Design review of a minibinder for a Geodermatophilaceae nucleotidyltransferase domain-containing protein

The starting design is an 89-residue helical minibinder that rests mainly on its fourth helix, against a nucleotidyltransferase domain-containing protein from Geodermatophilaceae. All structures here are modeled, and every binding effect is a prediction drawn from them.

Target sequence: MISHGGAAEVESVLGRLTAWARQQPDVRALALVGSWARGAAHGASDVDVVLLTDSPERYVVDDDWPAEVGGERLLTTRRWGPLTERRFLLGTGLEVDFCVGPPAWASVDPLDPGTAAVVSAGMRSLHDPDGALATLAAAVAARRRLRRGSPGCST

Starting design: MNLLEFIEELLKFFKYKIDSEEYGKEVMKKLEELMELMEKSDDPEIKELKEEIEEAYEDMEKDPEKFKFFMIYVQDVLEELEEYLKENQ

Here is the predicted structure of the unmutated complex.
Amino acid sequence: MISHGGAAEVESVLGRLTAWARQQPDVRALALVGSWARGAAHGASDVDVVLLTDSPERYVVDDDWPAEVGGERLLTTRRWGPLTERRFLLGTGLEVDFCVGPPAWASVDPLDPGTAAVVSAGMRSLHDPDGALATLAAAVAARRRLRRGSPGCST
Amino acid sequence: MNLLEFIEELLKFFKYKIDSEEYGKEVMKKLEELMELMEKSDDPEIKELKEEIEEAYEDMEKDPEKFKFFMIYVQDVLEELEEYLKENQ
Repeated sequence: MISHGGAAEVESVLGRLTAWARQQPDVRALALVGSWARGAAHGASDVDVVLLTDSPERYVVDDDWPAEVGGERLLTTRRWGPLTERRFLLGTGLEVDFCVGPPAWASVDPLDPGTAAVVSAGMRSLHDPDGALATLAAAVAARRRLRRGSPGCST
Repeated sequence: MNLLEFIEELLKFFKYKIDSEEYGKEVMKKLEELMELMEKSDDPEIKELKEEIEEAYEDMEKDPEKFKFFMIYVQDVLEELEEYLKENQ
């Protein structure tokens, strides 16, 4: 059986990530995204998070901070537009996909299509001291209502 | 292979890391095949979900550096379609 503890383990990890993020003065937001955020995850699904920070380079070039959140091994580092992915293996066998970038990723004026896609698929705000994630979620929801409220609209 | 089986294979395929230009090209090919299968259906729900896949496909073409973000959306749509097909076979 290749079970990694399921939802309870993920909630414990998210609690640790949230507590850690609150202690980082440069962190402006932390969000859960992907399959765990939308309720579609199974057993060994990766935990996908977005970290918005005034100092993204701190989390990209420093390999020591993952240990503070239970990371045992860095697997990959890769850039996706304005975000840099840091993927770590936890001691439990779960992988955490930590996408780090500037607060502008969550801007609503203009709303980036890539950001809108991620949020539309599901987002759970873990740490949002400035309300940027709440504002972003509202903007994406409003955009979706306009598109779905007008079937066959070709504007 | 029927639509549900194809979706299940796609979801397994998408579990692999996006680690190369070749992988990205293969993803785009598989989405094209998916949309061709979906086009054969007269089901309005499948037609609506196909439009969502088409929009993501176009966005990935326009902005391939953000491929990961659009794939998160595609996976959401595929999971919705999988659930729908299992309930409405």

The binder's Phe69, Phe70 and Tyr73 cover a largely nonpolar target surface that includes Trp80, Leu83, Pro113, Gly114, Ala117 and Val118. Its Lys68 pairs with target Asp97, while its acidic residues meet target Arg38, Arg147 and Arg148. Below, replaced residues belong to the binder and their contact partners to the target.

The first candidate changes two loop residues: Asp63, which has no steady contact, to Gln, and Lys66, salt-bridged to Asp112, to Gln. The predicted effect on binding is positive, and both are kept. Gln66 hydrogen-bonds to Asp112 and packs against Pro82, while Gln63 grazes Pro113. A neutral amide may suit this partly nonpolar edge, though neither replacement is tested alone.

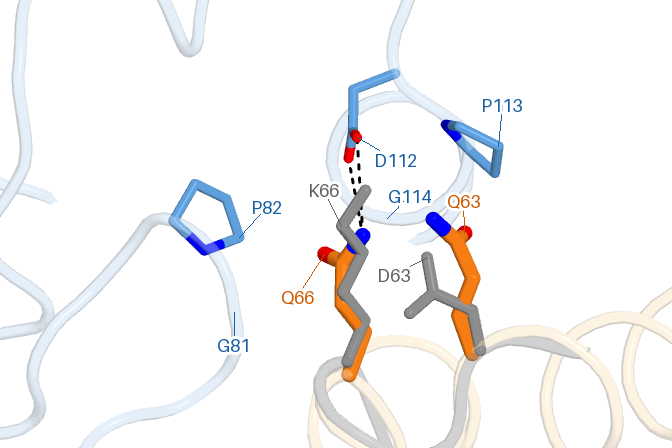
Lys66 to Gln and Asp63 to Gln near target Pro82, Asp112 and Pro113, with old side chains gray, new ones orange and target residues blue. These views use one predicted model apiece and draw its polar contacts as dashes; the discussion ignores those that don't recur across predictions.

Next come Ile18 to Tyr and Lys68 to Ile. Ile18 hydrogen-bonds through backbone to Arg78 and touches Trp80; Lys68 lies against Trp80 and Cys99 and pairs with Asp97. Against the target, this variant is predicted to perform far worse than the best design so far. No reliable bound arrangement emerges. Isoleucine cannot pair with Asp97, which may matter, but there are no contacts to judge by.

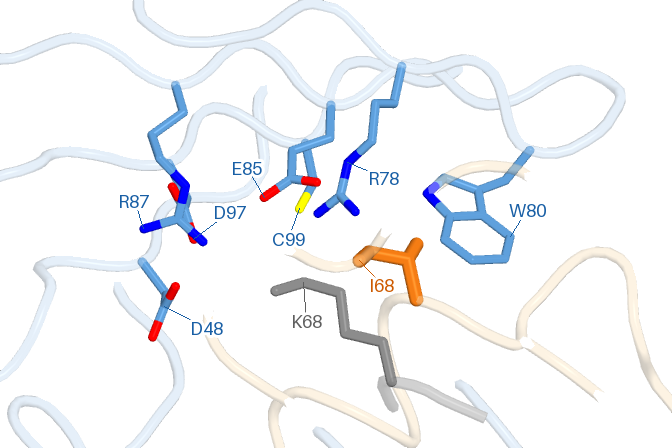
Lys68 to Ile near target Trp80, Asp97 and Cys99.

In the fourth helix, Ile72 goes to Met, Gln75 to Glu and Asp76 to Ala. The first two only brush the Arg38 area, while Asp76 packs against Arg38 and Ala121. This form is expected to grip the target more tightly, and all three carry forward. Met72 reaches target Asp48, Glu75 forms a salt bridge with Arg38, and Ala76 retains the packing. The acid probably sits better at 75, leaving a small nonpolar residue beside Ala121.

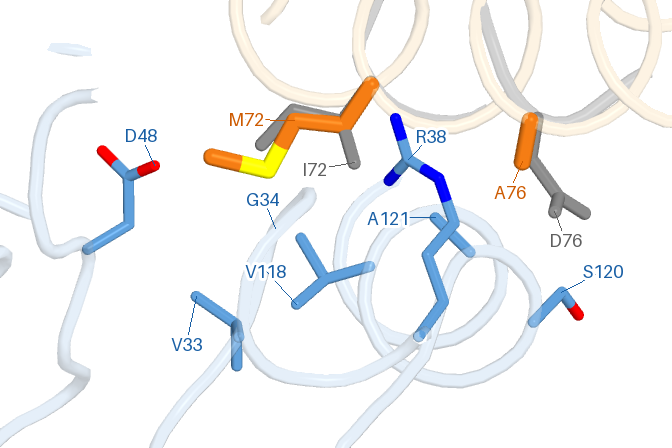
Asp76 to Ala and Ile72 to Met near target Arg38, Asp48 and Ala121.

Another candidate takes Glu48, paired with Arg148, to Asp, Phe69 to Thr and Phe70 to Tyr. Phe69 contacts Trp80, Leu83, Cys99, Gly114 and Val118; Phe70 covers Pro113, Gly114 and Ala117. The variant is predicted to associate far less readily. Thr69 hydrogen-bonds to Trp80 but loses Leu83 and Cys99, Tyr70 keeps only Ala117, and the shortened acid loses Arg148. Reduced nonpolar packing is a likely cause.

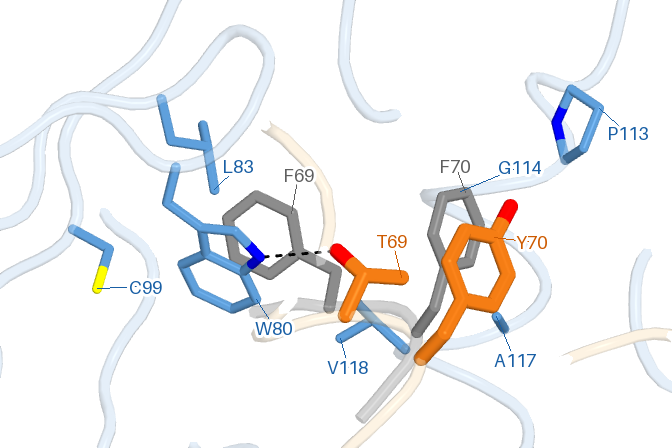
Phe69 to Thr and Phe70 to Tyr near target Trp80, Leu83 and Ala117.

Asp59, which grazes Pro113, now becomes Ile, along with Phe70 to Met on the Pro113 patch and Glu75 to Asp at Arg38. If these go ahead, the best design so far is expected to remain the better binder. Ile59 still only grazes, Met70 misses Gly114, and Asp75 loses the salt bridge. Either loss could contribute.

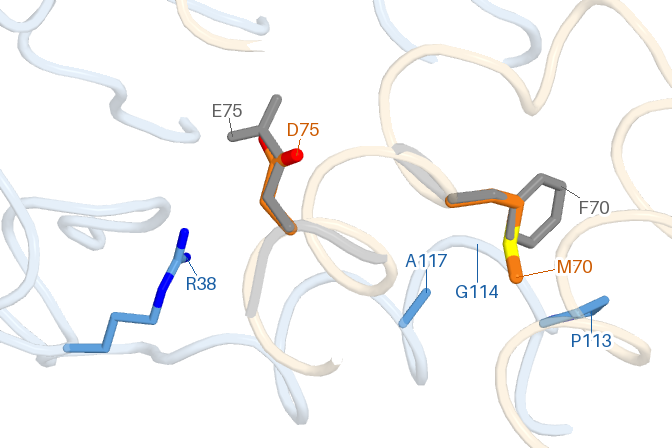
Phe70 to Met and Glu75 to Asp near target Arg38, Pro113 and Gly114.

The following candidate changes Asp19 to Glu, Glu48 to Met and Tyr73 to Ala. Asp19 touches Trp80 and pairs with Arg78, Glu48 pairs with Arg148, and Tyr73 rests on Ala117 and Ser120. The bottom line is predicted binding about unchanged, and none is kept. Glu19 scarcely reaches Arg78, Met48 packs against Arg148, and Ala73 retains Ala117. These positions appear tolerant, although a new salt bridge from binder Glu80 to Arg144 may offset losses.

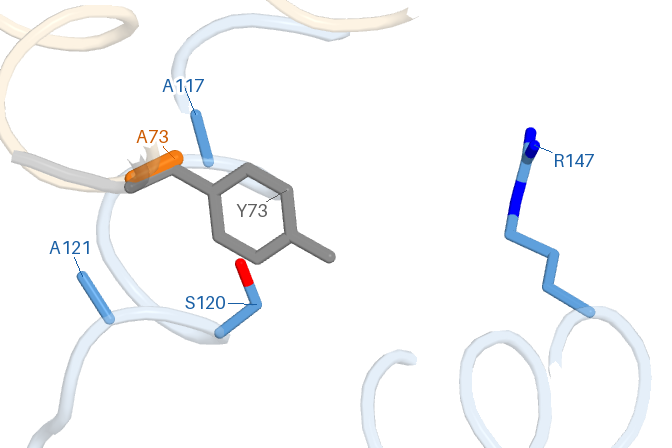
Tyr73 to Ala near target Ala117 and Ser120.

Gln66 to Tyr and Lys68 to Tyr then accompany Glu75 to Ala. The originals bond to Asp112, to Glu85 and Asp97, and to Arg38, respectively. The computed effect on binding is strongly negative. Tyr66 keeps its hydrogen bond and packs more widely, Tyr68 hydrogen-bonds to target Asp48 and Asp97, and Ala75 barely meets Arg38. The added contacts apparently cannot make up for the lost salt bridges.

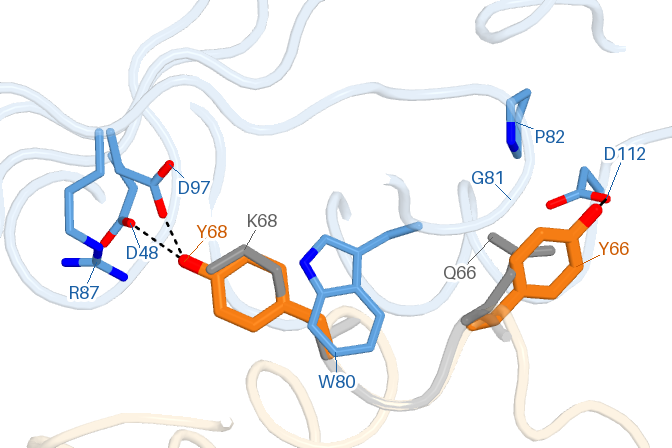
Lys68 to Tyr and Gln66 to Tyr near target Trp80, Asp97 and Asp112.

Next, Glu52, paired with Arg148, goes to Asp; Gln63, grazing Pro113, to Met; and Glu65, bonded backbone to backbone with Gly81, to Ile. This variant is modeled as on par with the best design so far, which stays. Asp52 switches to Arg147, Met63 packs against Pro113, and Ile65 keeps the Gly81 bond, plausibly because that bond needs no particular side chain.

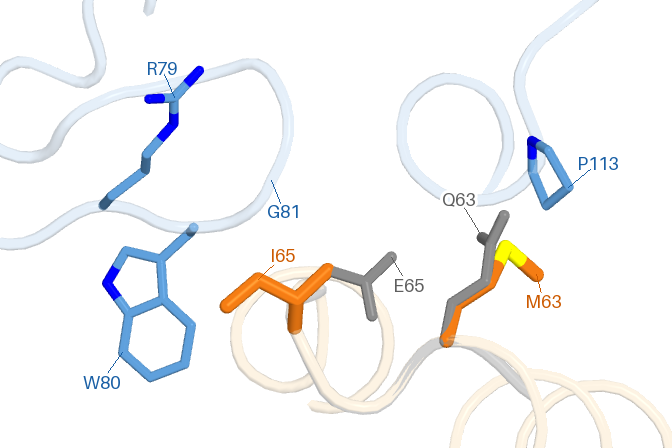
Glu65 to Ile and Gln63 to Met near target Gly81 and Pro113.

Lys15 to Asp and Asp59 to Asn change residues that only brush His42 and Pro113, while Glu48 to Met removes a partner of Arg148. This form is predicted to hold the target more tightly, and all three are adopted. Asp15 has no steady contact, Asn59 still brushes Pro113, and Met48 packs against Arg148. Elsewhere, binder Lys17 pairs with Glu95 and binder Glu80 with Arg144. The gain may be indirect, since the replaced residues' own contacts do not explain it.

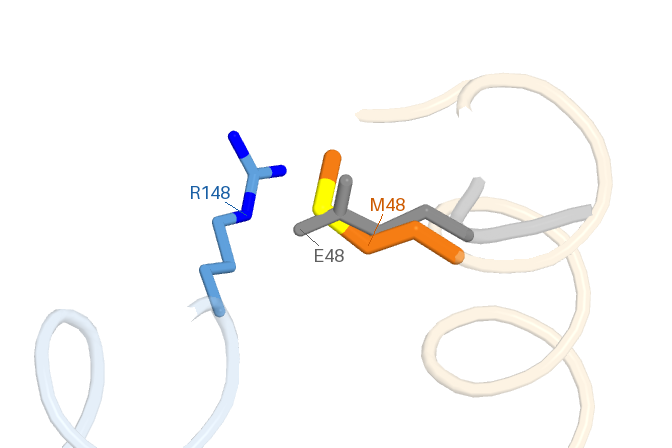
Glu48 to Met beside target Arg148.

Glu65 at Gly81 now goes to Tyr, Lys68 at Trp80 and Asp97 to Ala, and Phe69 in the nonpolar patch to Val. The variant is expected to associate much less readily. Tyr65 holds the backbone bond, but Ala68 loses Asp97 and nearly leaves Trp80, while Val69 keeps only Trp80 and Gly114. Shrinking these neighbors probably hollows out the center of the interface.

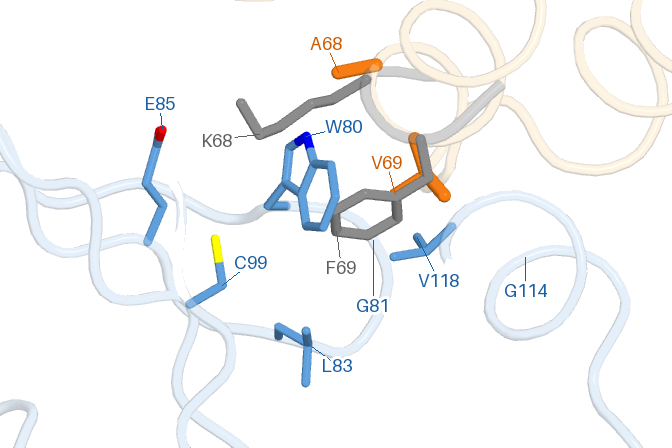
Phe69 to Val and Lys68 to Ala near target Trp80, Leu83 and Val118.

Asp19, paired with Arg78, changes to Glu, together with Glu54, which lacks a steady contact, to Lys, and Glu79, paired with Arg38, to Asp. Were these adopted, the best design so far would merely be matched in predicted binding, so it stands. Glu19 packs against Arg78 without the salt bridge, Lys54 stays unengaged, and Asp79 still pairs with Arg38. Either acid seems adequate at 79.

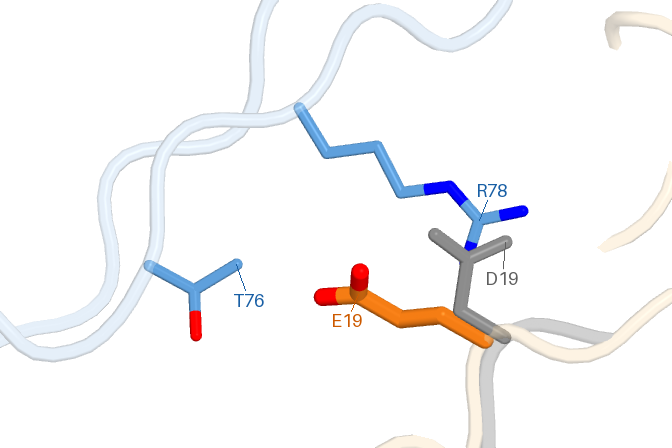
Asp19 to Glu near target Arg78.

The next replacements are Glu55 to Asp, Phe67 to Leu and Glu75 to Asp. Glu55 pairs with Arg143 and Arg147, Phe67 skims Trp80, and Glu75 pairs with Arg38. On balance, computed binding is essentially unaffected, and nothing is kept. Asp55 retains Arg147, Leu67 still skims Trp80, and Asp75 keeps its salt bridge this time. The pairing may therefore matter more than the acid's length.

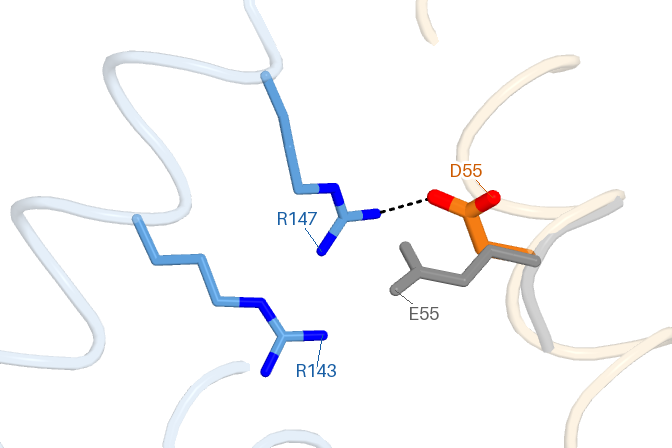
Glu55 to Asp near target Arg143 and Arg147.

In the loops, Ile18 goes to Val and Asp19 to Glu, both at Arg78, and Glu65 goes to Gly at Gly81. The predicted effect is neutral, and none carries forward. Val18 grazes Arg78 as before, and Glu19 again lacks the salt bridge. Even Gly65 preserves the backbone bond, suggesting that this side chain is dispensable.

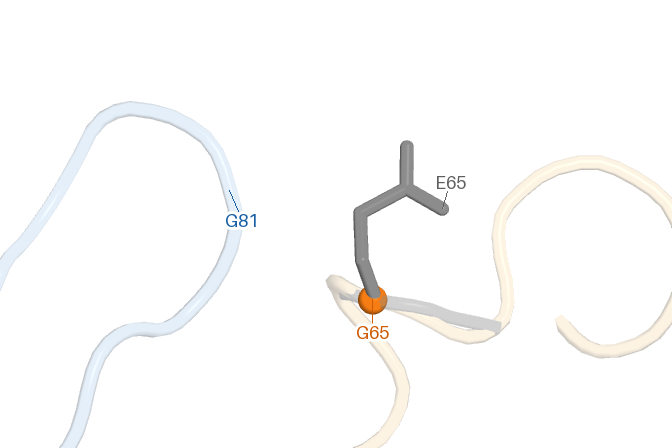
Glu65 to Gly beside target Gly81.

Glu52, now paired with Arg144 and Arg148, becomes Tyr, while Phe70 on the Pro113 patch becomes Leu. Against the target, this variant is computed to do worse than the best design so far. Tyr52 hardly touches the arginines, binder Glu80 loses its salt bridges to them, and Leu70 only grazes Ala117. Weaker charge pairing and thinner packing could both be responsible.

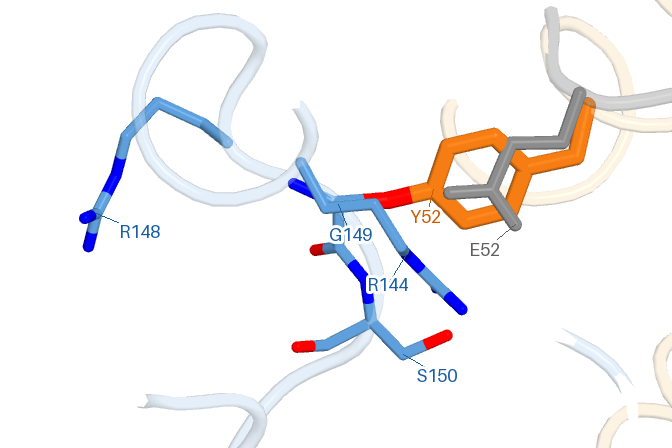
Glu52 to Tyr near target Arg144 and Arg148.

A further candidate takes Glu65 at Gly81 to Val, Lys68 at Trp80 and Asp97 to His, and Phe70 on the Pro113 patch to Met. This form is predicted to grip less tightly. Val65 keeps the backbone bond, His68 touches Trp80 without pairing with Asp97, and Met70 again misses Gly114. Histidine, shorter and mostly uncharged, is probably a poor substitute for lysine.

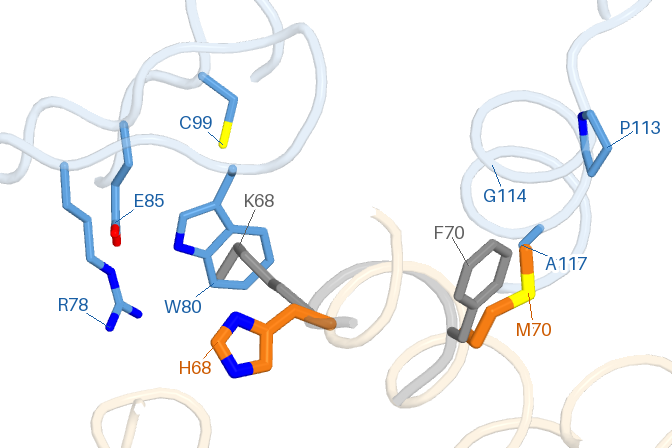
Lys68 to His and Phe70 to Met near target Trp80, Pro113 and Ala117.

Phe70 to Tyr, again over Pro113, comes with Glu75 to Ser and Ala76 to Val, both at Arg38. The variant is expected to associate less readily than the best design so far. Tyr70 keeps the packing and hydrogen-bonds to the Gly114 backbone, and Val76 keeps Arg38 and Ala121. Ser75 gives up the salt bridge, the most visible loss and a plausible cause.

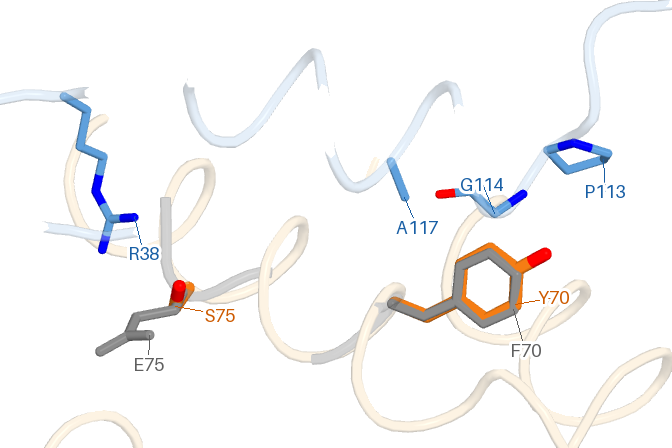
Phe70 to Tyr and Glu75 to Ser near target Arg38 and Gly114.

Glu65 at Gly81 changes to Lys, Gln66 at Pro82 and Asp112 to Asn, and Met72, now resting on Val33, to Ile. If these go ahead, the best design so far is predicted to stay far ahead. Lys65 keeps the backbone bond, Asn66 retains Asp112 but trades Pro82 for Gly114, and Ile72 loses Val33. Shorter reach at 66 and 72, or added positive charge near an arginine-rich target, may contribute.

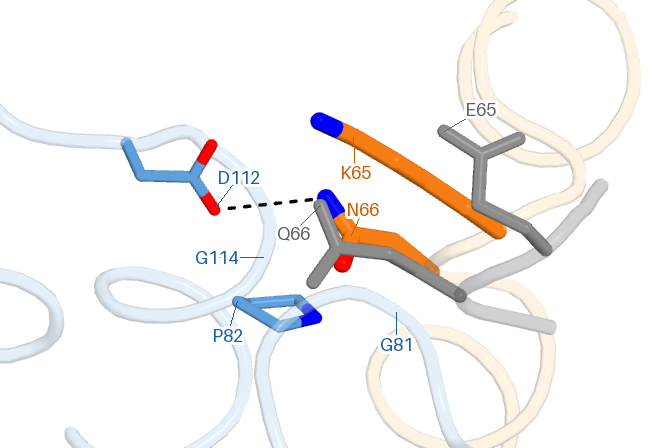
Gln66 to Asn and Glu65 to Lys near target Gly81, Pro82 and Asp112.

The best design overall carries Lys15 to Asp, Glu48 to Met, Asp59 to Asn, Asp63 to Gln, Lys66 to Gln, Ile72 to Met, Gln75 to Glu and Asp76 to Ala. Its modeled interface is confident, and its predicted binding is far better than the start's.

Final design: MNLLEFIEELLKFFDYKIDSEEYGKEVMKKLEELMELMEKSDDPEIKMLKEEIEEAYENMEKQPEQFKFFMMYVEAVLEELEEYLKENQ

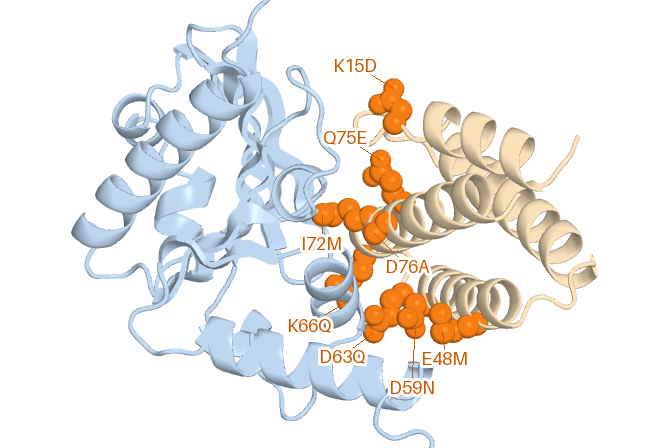
The final complex, with the target pale blue, the binder pale orange and side chains that differ from the start as orange spheres.

The predictions favor a nonpolar center edged by charge pairs, though replacements come in groups and individual roles remain inferences. On the binder, they favor phenylalanine at 69 against target Trp80, Leu83 and Val118, phenylalanine at 70 over Pro113 to Ala117, and lysine at 68, lying along Trp80 to reach Asp97. Around these, they favor glutamine at 66 for Pro82 and Asp112, flexible methionine at 72 and small alanine at 76. Acids suit binder positions 75 and 79, facing Arg38, and 52, 55 and 80, facing Arg143, Arg144, Arg147 and Arg148. Position 65 works through its backbone and tolerates isoleucine or glycine. Replacements to avoid are those that shrink the aromatic center, remove the charge at 68 or 75, or trade a salt bridge for bulk.